User: How does this antibody Fv sit on UPF0358 protein MW0995 from Staphylococcus aureus?

Target: MAKQATMKNAALKQLTKDADEILHLIKVQLDNLTLPSCPLYEEVLDTQMFGLQKEVDFAVKLGLVDREDGKQIMLRLEKELSKLHEAFTLV

Starting design: VH: QVQLQQWGAGLLKPSETLSLTCAVYGGFGFLVVYSWIRQPPGKGLEWIGEIMMFGTTKYNPSLKSRVTMSVDTSKNQFSLKVSSVTAADTAVYFCARGPLLTLSLTVWGKGTTVTVSS VL: QSVLTQPPSASGTPGQRVSISCSGSSSNIGKRSVWWYQQLPGTAPKLLIFFNNNRPSGVPDRFSGSKSGTSASLAISGLRSEDEADYYCAAYDVSLKATVFGTGTKVTVL

Predicted complex (target, then binder):
């Protein structure tokens, strides 16, 4: 039905936006951080990833997002996060 | 308390595929790398590669054409396959785990001895 | 060709200070942090030092790390018999896009 397709599209757009906000937050904070002086940064980032995973799980359980699309949202964020050690400098 | 338990076939013939599995007790984490490291008899440590919870990998360039790593989050396991083995692949193989941001391998498995016969 | 070079051995008597060098390049230690791992005989490696000079909980303060230029050093002060082990440095290499381990140093307590 057109209403279900609209809700599914809106859910996927919202999850993508939330993932992009996490990436933006990471980049802003990373420019001002050095390891190991920032254990709180790791806790904040882990909490954000956990929150996004809960949103994805909820959307999948409601049938608004299929399991593979939810996984791809998390994977895209993970690929960007895997680059973090290349952004840190000698300080 | 995160612990790693590893297993797999210990004796292989040349050209076979090495397959090892590591179970992650305490579950997978989002900002964690899961690694394989090997140590030939009487020699040093060699990093094989790493994988993250959703499948992002990095491999040692010297091994990349023969190495595949995978995760199974439903079983809390990650795995290593090395194809086309030779005597040079004889080693103790360790799985290890650590936080992404420090790249520190804070938890290690006990090791699995793999011997490639002639 | 090893990317990170360490002396094959080092020794000292109980109470002495032992230093282990790790020589790298501008593509690894010159640009990135250094880790140190201790491997007791017959066991898996254990994280000893991370991010050049930081000790995990449970690692005694007689272990210390430093880094200068393209080289790093691990120092063991107040050497004890339980320090007899192999020691490996490690770093990320930006050219290889890979973690590399040093050649390893066997420390003997005399």

Expert: The structures are modelled, so every binding effect is a prediction rather than a measurement. Numbering is sequential along each chain; antibody residues are marked heavy or light, and the rest are the target's.

The site is mostly helical. Heavy Phe30, Leu31, Leu100 and Leu101 cover largely hydrophobic surface, heavy residues 53 to 56 hydrogen-bond to Glu78, and the light chain reaches His85 and Glu86. This design is the reference until a mutant beats it.

User: Heavy Leu31 rests against Asp46 and Leu81. Does Leu31Lys hold the target as well?

Expert: No, it is predicted to hold less well. Lysine keeps Leu81 and forms salt bridges with Glu42 and Asp46, but heavy Phe30 loses Phe50 and Gln53. The bridges may not repay partly burying a charge.

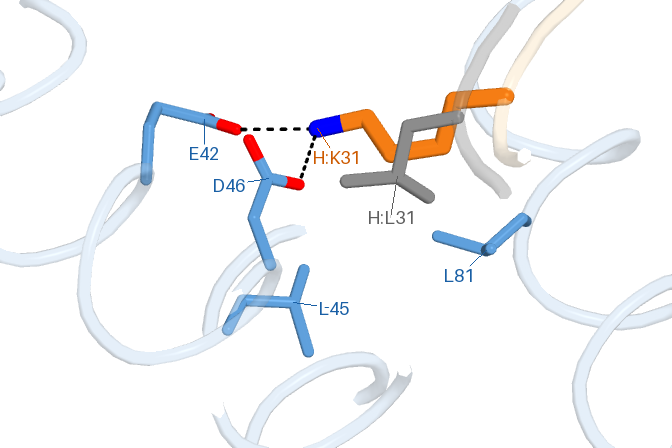
Heavy Leu31Lys near Glu42, Asp46 and Leu81, with the old side chain gray, the new orange and target residues blue. The close-ups each come from a single predicted structure, whose polar contacts are dashed; only those that persist from model to model count as bonds in the text.

User: Heavy Leu101 touches Tyr41, Glu42, Leu84 and Phe88. Leu101Tyr would impair recognition: true?

Expert: Not true; predicted recognition stays steady. Tyrosine instead meets Leu35 and His85 and hydrogen-bonds to Leu81's backbone, apparently an even trade.

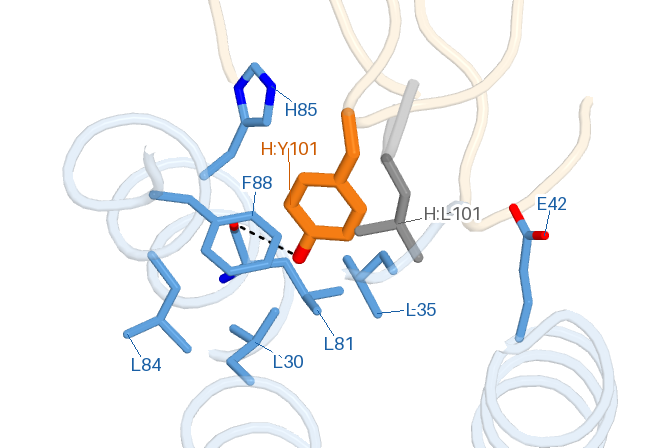
Heavy Leu101Tyr among Leu35, Leu81, His85 and Phe88.

User: Heavy Met52 lies against Glu78 and Ser82. Could Met52Tyr boost binding?

Expert: No, it is predicted to reduce binding. Tyrosine keeps both contacts and adds a hydrogen bond to His85, so the contacts leave the loss unexplained.

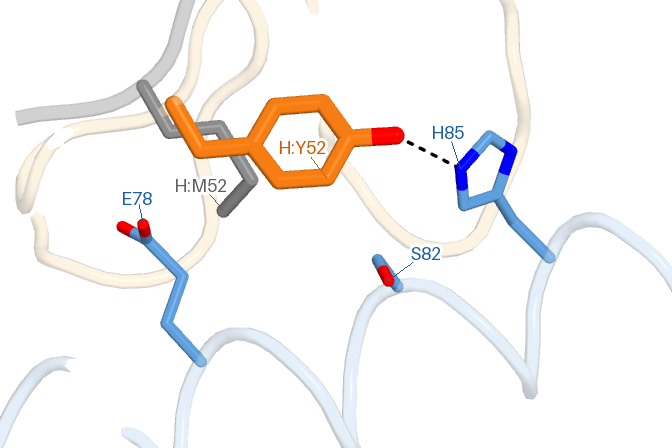
Heavy Met52Tyr beside Glu78, Ser82 and His85.

User: Light Arg32 hydrogen-bonds to the backbone of His85 and Glu86. Does Arg32Ser improve or spoil binding?

Expert: Neither, by prediction. Serine only grazes Thr89 and Leu90, but heavy Val33 and Leu101 pick up His85, perhaps compensating.

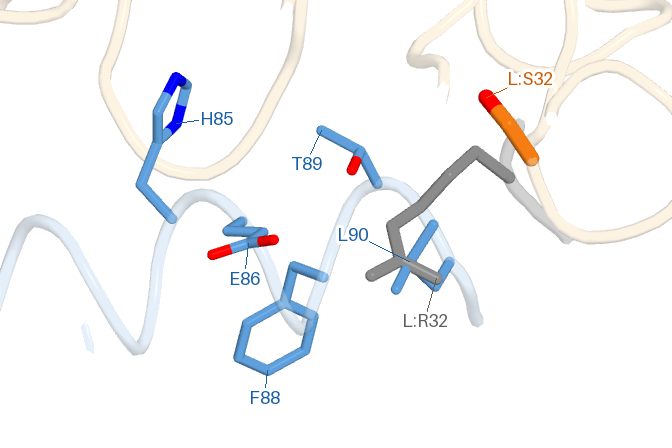
Light Arg32Ser near His85, Glu86, Thr89 and Leu90.

User: Heavy Met53 bonds to Glu78 through its backbone. Will Met53Val bind worse?

Expert: Yes, predicted binding is worse. That bond survives, and the contacts offer no clear cause; a beta-branched side chain might suit the loop less.

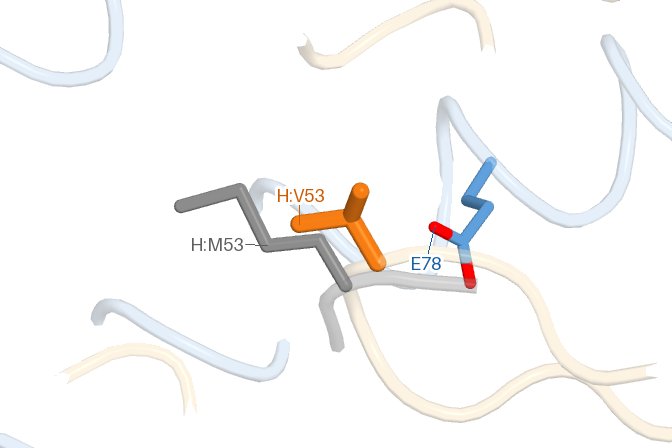
Heavy Met53Val beside Glu78.

User: Heavy Thr56 touches Lys79 and hydrogen-bonds to Glu78 through both backbone and hydroxyl. Gain, loss or no change from Thr56Ser?

Expert: A predicted loss. Serine keeps the backbone bond but loses the side-chain bond and Lys79. Threonine's methyl probably helps orient the hydroxyl.

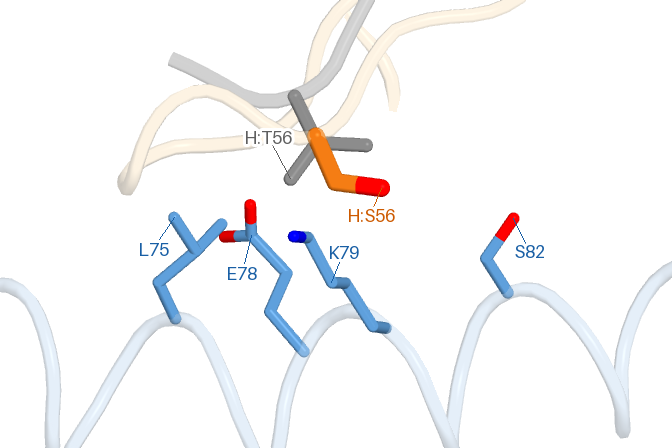
Heavy Thr56Ser near Glu78 and Lys79.

User: With that same Glu78-binding hydroxyl replaced by an amide, does heavy Thr56Gln hold on as well?

Expert: No, it is expected to hold far less well. Glutamine reaches Ser82 but also lacks the side-chain bond to Glu78, and heavy Phe54 loses Leu75. It is probably too long here.

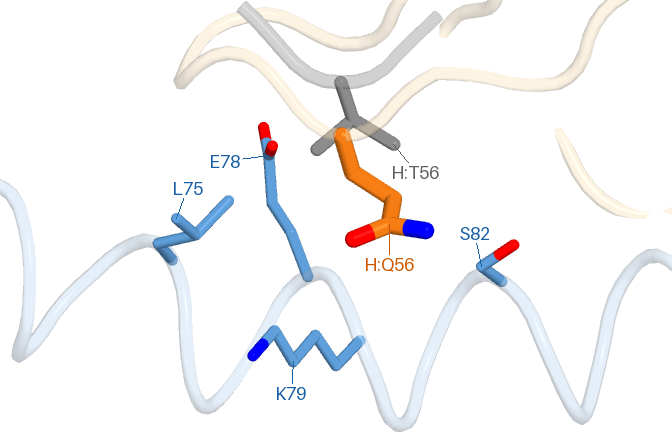
Heavy Thr56Gln near Glu78, Lys79 and Ser82.

User: Consider heavy Met52Phe/Phe54Tyr with light Arg32Ser/Tyr92Ala. The original heavy pair covers Met74, Leu75, Glu78 and Ser82, the light pair His85 and Glu86. Recognition would suffer: true?

Expert: Not true; modelled recognition is about the same. Heavy Phe52 adds His85, heavy Tyr54 hydrogen-bonds to Gln53, and both light positions shift to Thr89. Gains and losses may cancel.

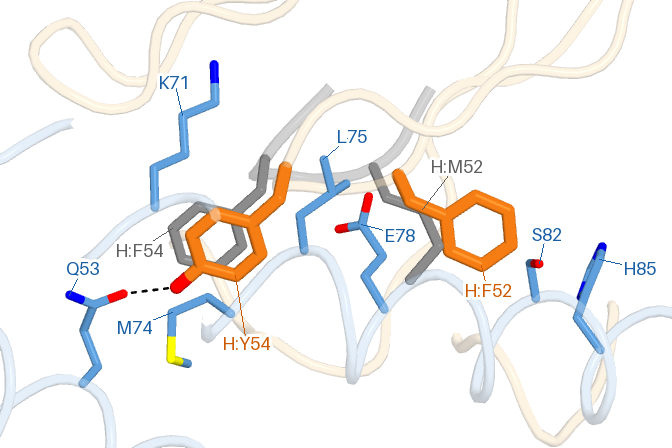
Heavy Met52Phe/Phe54Tyr among Gln53, Met74, Glu78 and His85.

User: Light Lys31 grazes Leu90, light Phe51 touches Pro36, and light Arg32 and Tyr92 hold His85 and Glu86. Could light Lys31Arg/Arg32Ser/Phe51Gln/Tyr92Pro boost binding?

Expert: No, binding is expected to stay level. Light Arg31 pairs backbones with Val91 and light Pro92 meets Thr89, possibly offsetting the lost bonds, while the other two make only faint contact.

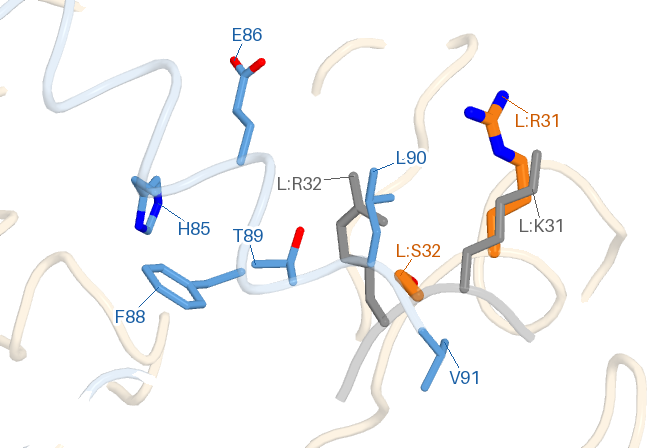
Light Lys31Arg/Arg32Ser near Glu86, Thr89 and Val91.

User: Light Ser33 has no consistent target contact. Does Ser33Tyr improve or spoil binding?

Expert: It is predicted to improve it, and this mutant becomes the reference. Tyrosine lies against Leu35, Phe88 and Leu90 and hydrogen-bonds to Leu35's backbone. Its ring probably covers hydrophobic surface that serine cannot reach.

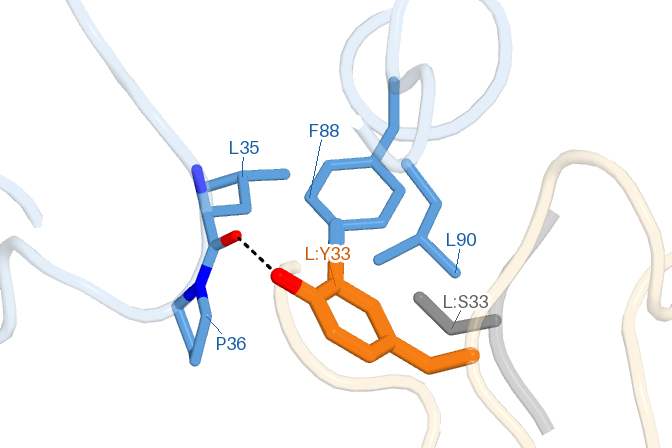
Light Ser33Tyr among Leu35, Phe88 and Leu90.

User: Light Arg32 now bonds to the backbone of His85, Glu86 and Phe88. Will Arg32Ser bind worse here?

Expert: Yes, slightly worse by prediction. Serine bonds to Thr89's backbone instead. Arginine's added hold on Phe88 may explain why a previously neutral change now costs something.

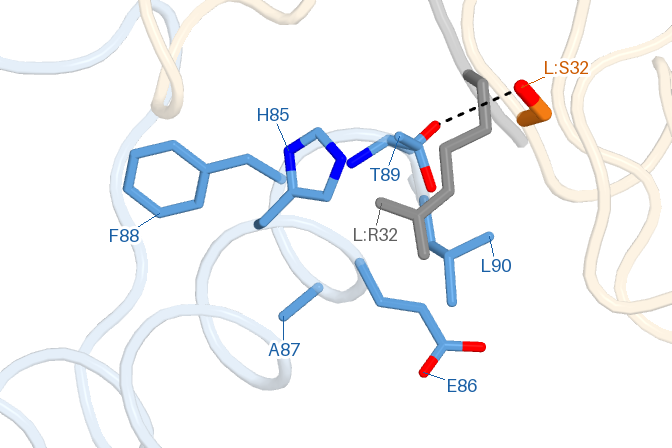
Light Arg32Ser near His85, Glu86, Phe88 and Thr89.

User: Heavy Lys58 hydrogen-bonds to Ser82 and His85 and forms a salt bridge with Glu86. Gain, loss or no change from Lys58Leu?

Expert: Essentially no change is predicted, so lysine stays. Leucine only brushes His85, but heavy Glu50 gains a hydrogen bond there, perhaps standing in.

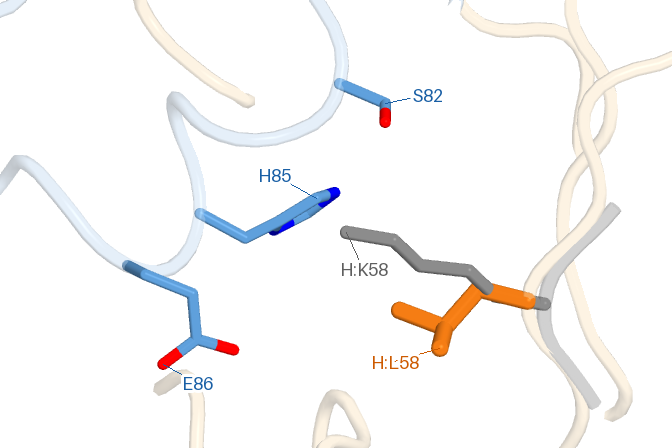
Heavy Lys58Leu beside Ser82, His85 and Glu86.

User: Take heavy Gly29Ser/Phe54Leu with light Lys31Arg/Arg32Ser. Heavy Gly29 has no lasting contact, heavy Phe54 covers Met74, Leu75 and Glu78, and the light pair bonds to the backbone of His85, Glu86, Phe88 and Leu90. Does this mutant hold on as well?

Expert: Yes, and even better by prediction, making it the reference. Heavy Ser29 hydrogen-bonds to Asp46, heavy Leu54 keeps the ring's contacts, and light Arg31 and Ser32 bond to the backbone of Val91 and Thr89, respectively. The new bonds may help, but no single change can take the credit.

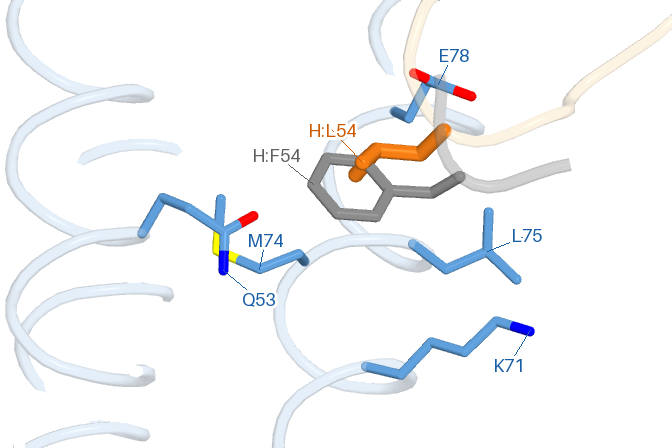
Heavy Phe54Leu beside Met74, Leu75 and Glu78.

User: Heavy Leu103 touches His85, Phe88 and Thr89. Leu103Gly would impair recognition: true?

Expert: Not true; predicted recognition improves slightly, and the change is kept. Glycine merely skims His85, so contacts do not explain the gain; it may relieve crowding.

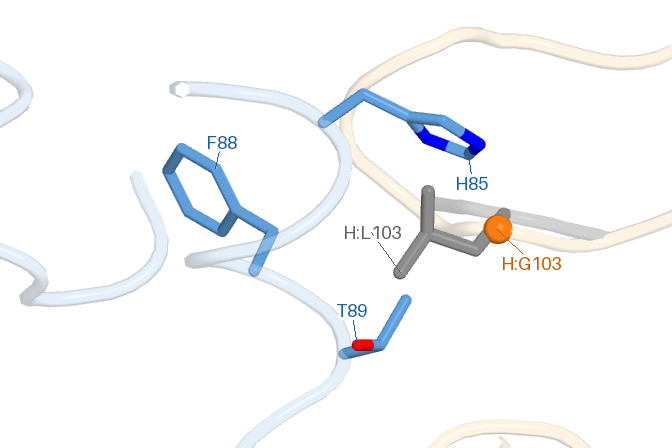
Heavy Leu103Gly near His85, Phe88 and Thr89.

User: Which design is best overall?

Expert: The one carrying heavy Gly29Ser/Phe54Leu/Leu103Gly and light Lys31Arg/Arg32Ser/Ser33Tyr. It is predicted to bind far better than the start, with a confidently modelled interface.

Its sequence: VH: QVQLQQWGAGLLKPSETLSLTCAVYGGFSFLVVYSWIRQPPGKGLEWIGEIMMLGTTKYNPSLKSRVTMSVDTSKNQFSLKVSSVTAADTAVYFCARGPLLTGSLTVWGKGTTVTVSS VL: QSVLTQPPSASGTPGQRVSISCSGSSSNIGRSYVWWYQQLPGTAPKLLIFFNNNRPSGVPDRFSGSKSGTSASLAISGLRSEDEADYYCAAYDVSLKATVFGTGTKVTVL

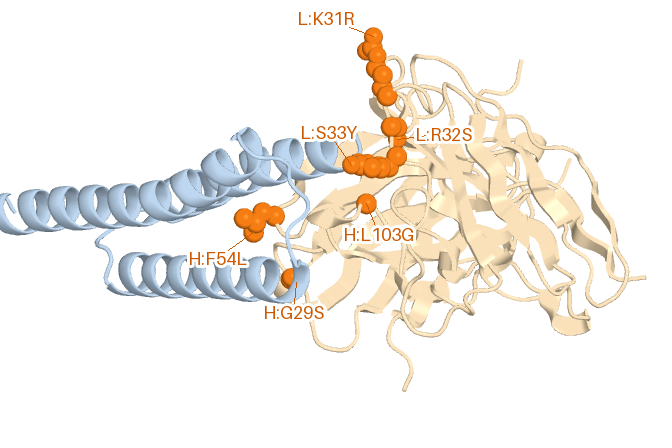
The whole final complex, target pale blue and binder pale orange, with side chains that differ from the start as orange spheres.

User: What does this target want from a binder?

Expert: The predictions favor backbone hydrogen bonds from heavy 53 to 56 around Glu78, with threonine at heavy 56 adding its hydroxyl. Hydrophobic side chains cover the helices: heavy Phe30 on Met49 and Phe50, heavy Leu31 and Leu100 on Leu81, and heavy Leu101 on Tyr41, Leu84 and Phe88. Tyrosine at light 33 is the clearest single gain, ending up against Thr89, Leu90 and Val91.

Heavy 58 and 101 tolerate the substitutions tried, and heavy 103 needs no side chain. The predictions disfavor lysine at heavy 31, tyrosine or valine replacing the methionines at heavy 52 and 53 respectively, and serine or especially glutamine at heavy 56.